Researcher: The target is a RidA family protein from Paenibacillus.

Target sequence: MNIKRQSYGTEEIPFSPFSESDSHLFVSGQGGNDPLTGEINIGDLESQTINTVKNIEIILGQRGLTLKDVVKVNIFLTNRQHYAQFNQIYSLLFPRPYPARTLIYCDLNFDLLVEIDVIAKLKPV

Starting minibinder: SVEDQIAELRRQLAEAQELAAMLKELVDEAEANPDIPDDLYGLRSFKYQQAKNLVAYLQAQIAALQQ

All structures and binding outcomes here are computed, not measured.

The first round is Q50T/Y57M, in the binder's second helix. What do Gln50 and Tyr57 touch, and how does the change fare?

Modeller: The starting design has no reliable placement on the target, so neither can be assigned a partner. The variant is predicted to bind worse, and its placement is also uncertain.

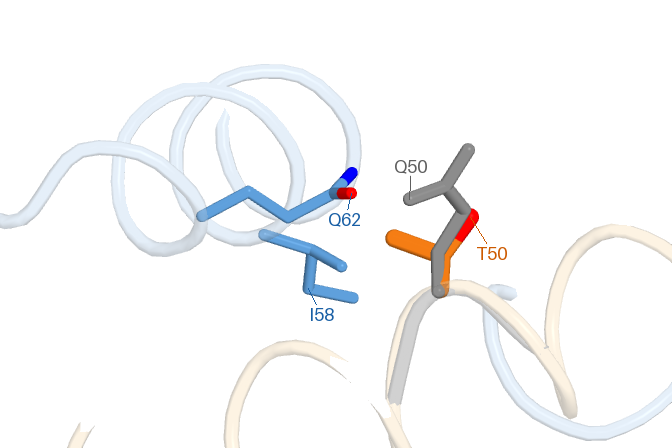
Q50T near target Ile58 and Gln62, with the old binder laid onto the new pose, the old side chain gray, the new one orange and target residues blue. Dashes in these pictures mark polar contacts in a single prediction; the text counts only contacts that most of the models share.

Researcher: What about L43G/F46N, in the same helix?

Modeller: It is a predicted loss. Two hydrophobic side chains go, and glycine tends to loosen helices, but without a dependable pose these are only possible reasons.

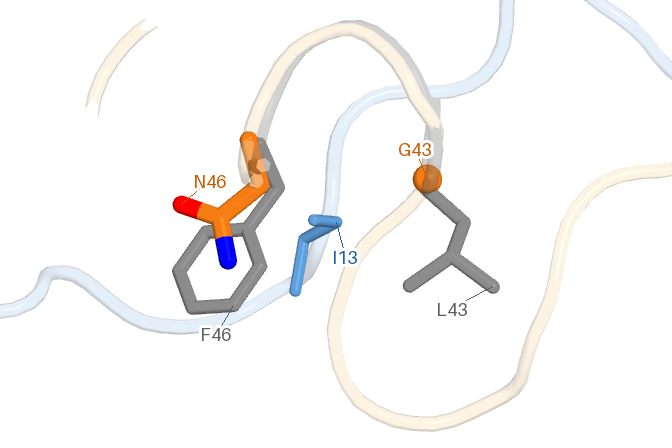
L43G/F46N near target Ile13, with the old binder overlaid on the new pose.

Researcher: And Y41R/L54F, also in helix 2?

Modeller: Trading one aromatic ring for a charge while adding another farther along is predicted to be tolerated, with no gain. The pose remains unresolved, and the start stays the parent.

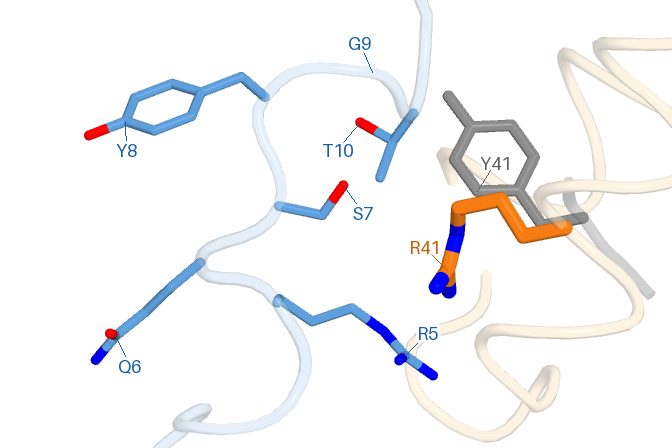
Y41R beside target residues Arg5 through Thr10.

Researcher: F46Y/N53Q adds a hydroxyl and lengthens an amide on that helix. What happens?

Modeller: The pair is predicted to destabilize the complex. There are no trustworthy contacts to say why.

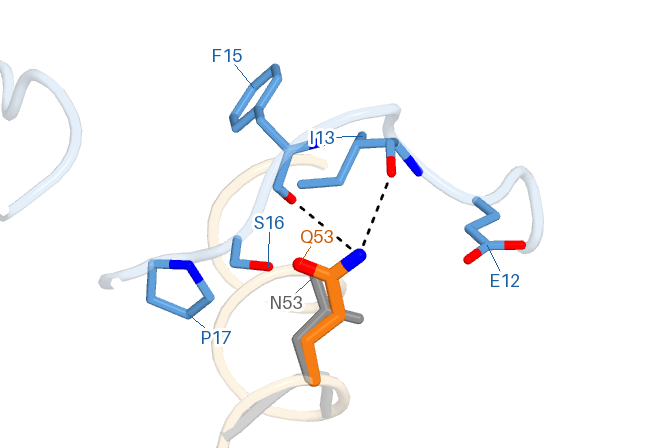
N53Q near target Ile13, Phe15 and Pro17, with the binders overlaid.

Researcher: How does Q50T do alone?

Modeller: It is predicted to be damaging in this parent. Threonine is shorter than glutamine and less suited to helices, but the uncertain placement leaves the cause open.

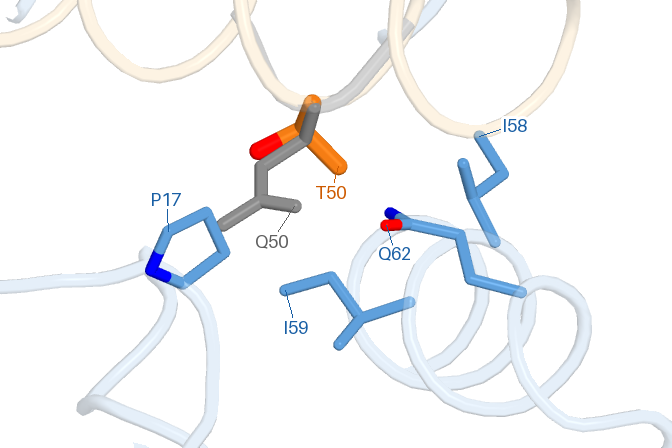
Q50T near target Pro17, Ile58 and Ile59, with the binders overlaid.

Researcher: Next is L54K/A56L, putting a charge and a larger hydrophobic side chain on helix 2.

Modeller: That variant is predicted to bind worse. It has no settled pose, and the two effects cannot be separated.

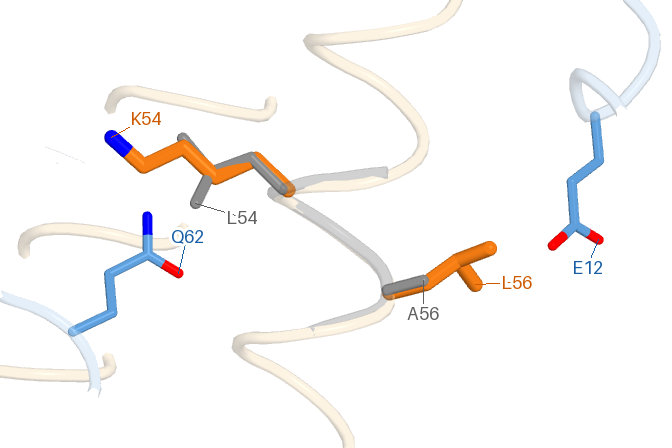
L54K/A56L near target Glu12 and Gln62, with the binders overlaid.

Researcher: What if Y41R and N53Q come together?

Modeller: Y41R/N53Q gives a predicted loss, again with no reliable contacts to explain it.

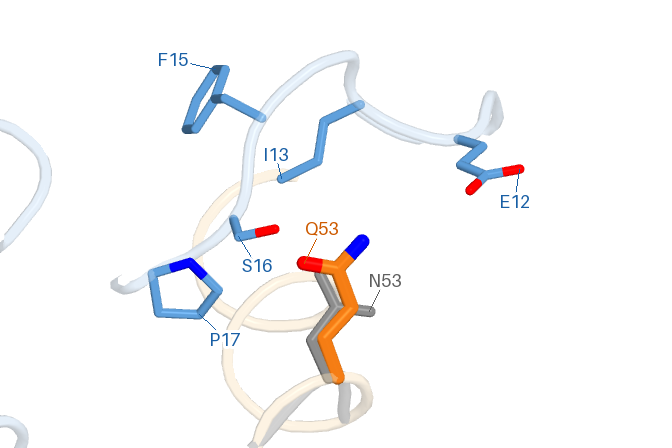
N53Q near target Glu12, Ile13 and Phe15, with the binders overlaid.

Researcher: D39E/Q50I lengthens an acid early in helix 2 and makes position 50 hydrophobic. What follows?

Modeller: This is predicted to destabilize the complex, and where the isoleucine would rest is unclear.

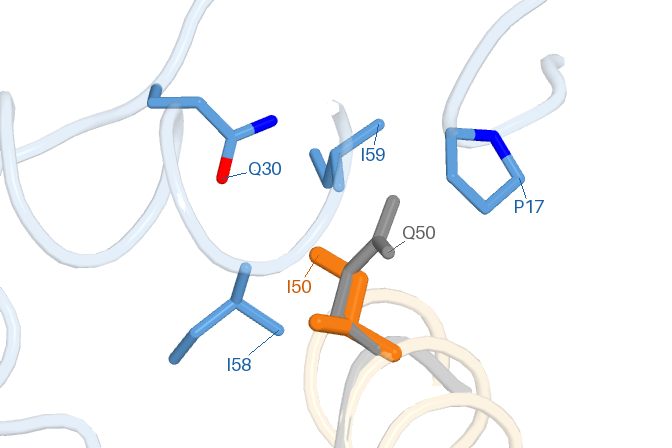
Q50I near target Pro17, Gln30 and Ile58, with the binders overlaid.

Researcher: And N33W/Q50F, with aromatic rings in the binder's connecting loop and helix 2?

Modeller: The pair is predicted to be damaging, and the added bulk brings no clear pose. The starting design is still the parent.

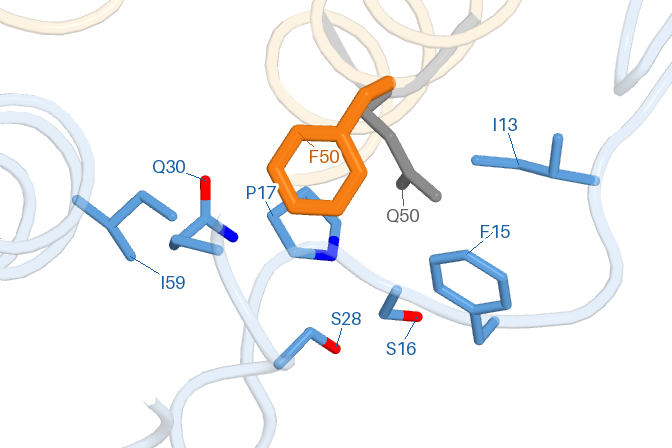
Q50F near target Phe15, Pro17 and Gln30, with the binders overlaid.

Researcher: L19S/L23K replaces two leucines in helix 1 with polar residues. How does that fare?

Modeller: Neither leucine has an assignable contact. The variant is predicted to bind far better and becomes the parent. It has a defined pose, in which Ser19 hydrogen-bonds to the backbone of target Leu36, and Lys23 to that of target Thr37. Leucine side chains cannot make such bonds, so the pair plausibly anchors the binder on this target loop, though neither mutation can be credited alone.

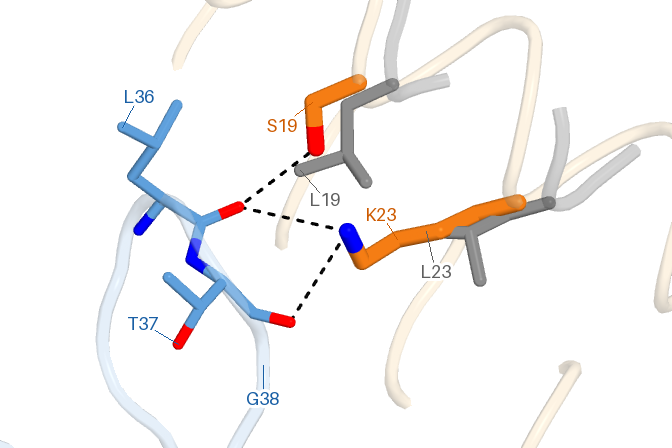
L19S/L23K beside target Leu36, Thr37 and Gly38.

Researcher: What does I36R/F46L do to this parent?

Modeller: Ile36, in the binder's loop, hydrogen-bonds through its backbone to target Arg5, while Phe46 rests against target Asn33 and Phe110. The change is predicted to be tolerated but no better, so it is not kept. The binder shifts: Arg36 finds no lasting partner, and Leu46 meets target Phe15. Binder Tyr48 and Lys52 engage target Glu12, and Gln49 bonds to the backbone of target Phe15. These contacts may offset those lost.

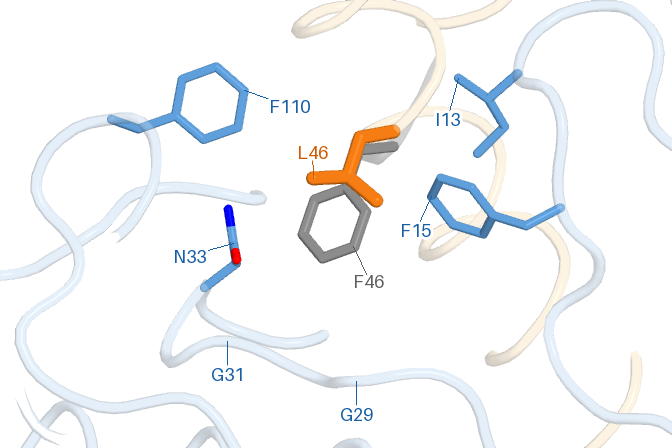
F46L among target Phe15, Asn33 and Phe110.

Researcher: How about L43Q/S45H, in helix 2?

Modeller: Leu43 lies against target Phe110, and Ser45 only grazes target Ile13. The result is a predicted gain, and both mutations carry forward. Gln43 still meets Phe110, while His45 packs against target Tyr8 and Ile13. Binder Glu31 and Tyr41 also gain hydrogen bonds to the backbones of target Gly9 and Tyr8, respectively. The histidine ring may fill space that serine leaves empty, although its effect is not isolated.

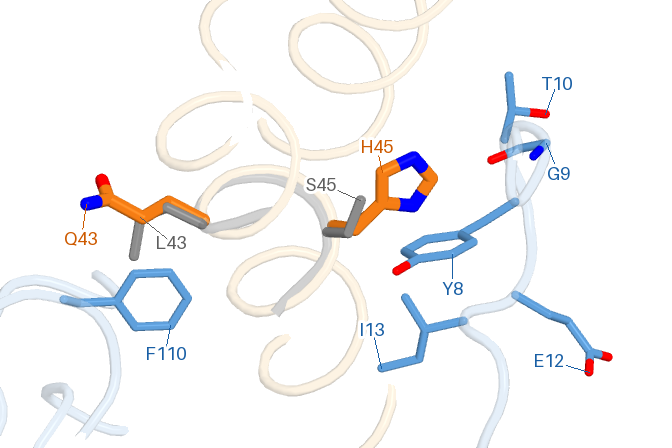
L43Q/S45H with target Tyr8, Ile13 and Phe110.

Researcher: And G42Y/Q43V, early in that helix?

Modeller: Gly42 just brushes target Phe110, which Gln43 leans on. Predicted binding is about unchanged, and the parent stays. Tyr42 reaches target Arg5 and Val43 keeps the Phe110 contact. However, Lys23 loses its bond to target Thr37, and Gln49 and Asn53 come away from target Ile13 and Pro17. The new packing may simply be paid for elsewhere.

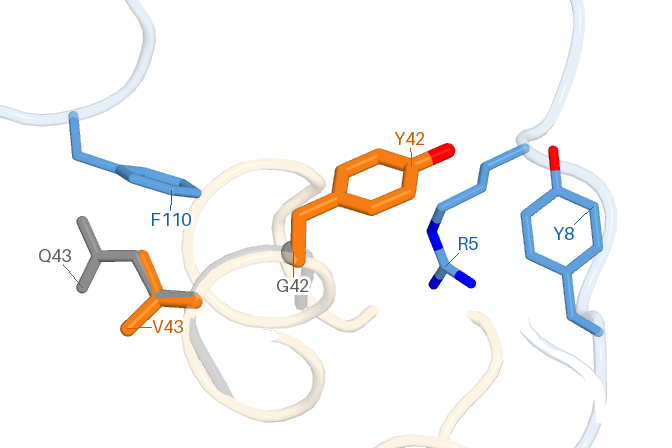
G42Y/Q43V with target Arg5, Tyr8 and Phe110.

Researcher: What does Q50T do in the current parent?

Modeller: Here Gln50 sits against target Asn33. The mutation is predicted to stabilize the complex and is kept. Thr50 hydrogen-bonds to that asparagine and packs against both it and target Pro35. Binder Phe46 also reaches target Leu112, and Ala60 meets target Gln62. Threonine's hydroxyl and methyl seem to suit this partly polar loop. Since the same mutation is a predicted loss in the starting design, its value probably depends on the binder already being seated there.

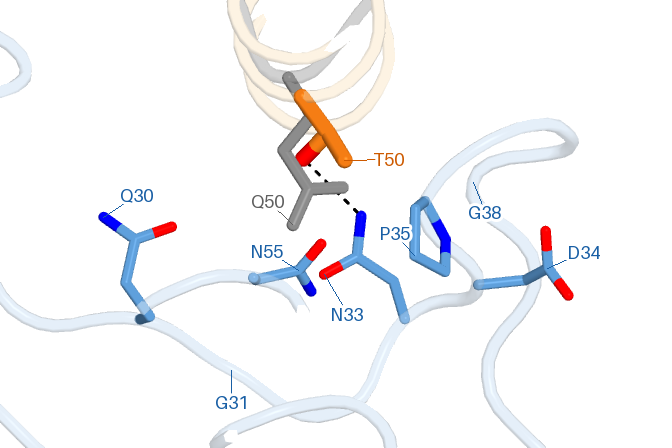
Q50T beside target Asn33, Asp34 and Pro35.

Researcher: What about M22E, in helix 1?

Modeller: Met22 has no consistent contact with the target. The mutation is predicted to be neutral and is not kept. Glu22 has no steady partner either, which may be why it matters little. Elsewhere, Lys24 gains a contact with target Thr10, and Asp38 loses one with target Arg5.

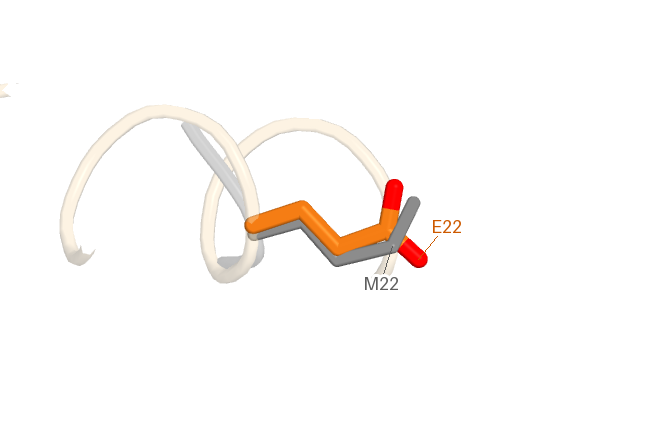
M22E, with no target residue close enough to draw.

Researcher: And M22E/Q43L, which pairs that change with the original leucine?

Modeller: In the parent, Met22 lacks a partner and Gln43 touches target Phe110. The pair is predicted to be advantageous and is kept. Glu22 remains unengaged, while Leu43 lies on Phe110. Binder Lys24 and Glu31 gain packing on target Thr10, and Leu54 on target Pro35. Because M22E alone changes little, Leu43 is the likelier cause, at least alongside Glu22. A hydrophobic side chain probably suits the phenyl ring better than an amide. Valine gives no gain there, but it is shorter and comes with G42Y.

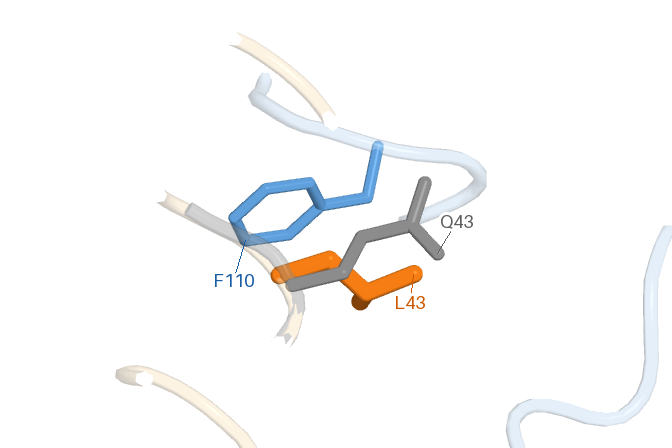
Q43L beside target Phe110.

Researcher: Which design is best overall?

Modeller: The one carrying L19S/M22E/L23K/S45H/Q50T, which is predicted to bind far better than the start and has a confidently modelled interface.

Its sequence: SVEDQIAELRRQLAEAQESAAEKKELVDEAEANPDIPDDLYGLRHFKYQTAKNLVAYLQAQIAALQQ

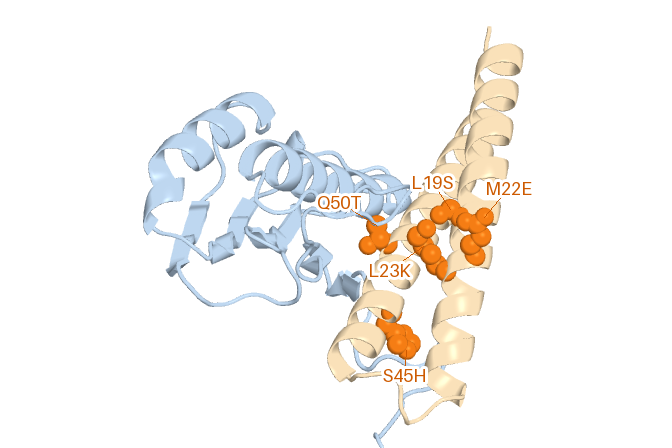
The final complex, with the target pale blue, the binder pale orange and side chains that differ from the start as orange spheres.

Researcher: So what does this target want from a binder?

Modeller: The predictions favor hydrogen bonds to its loops, supported by hydrophobic packing. The largest gain comes with side-chain donors at binder positions 19 and 23, serine and lysine, facing the backbone of target Leu36 and Thr37. With the binder seated, the predictions favor a compact threonine at 50 against target Asn33 and Pro35, and leucine at 43 beside Phe46 on target Phe110.

In the best model, binder Glu31, Tyr41 and His45 hold the target stretch from Arg5 to Ile13. Lys47 and Lys52 form salt bridges with target Glu39 and Glu11, and Leu54 and Tyr57 cover target Ile58, though none of these is tested singly. Position 22 accepts methionine or glutamate.

The predictions argue against leucines at both 19 and 23, and against stripping the hydrophobic side chains from 43 and 46 together. They also give no support to adding hydrophobic bulk to helix 2 before the binder has a defined pose, or to gaining new contacts at the expense of existing ones.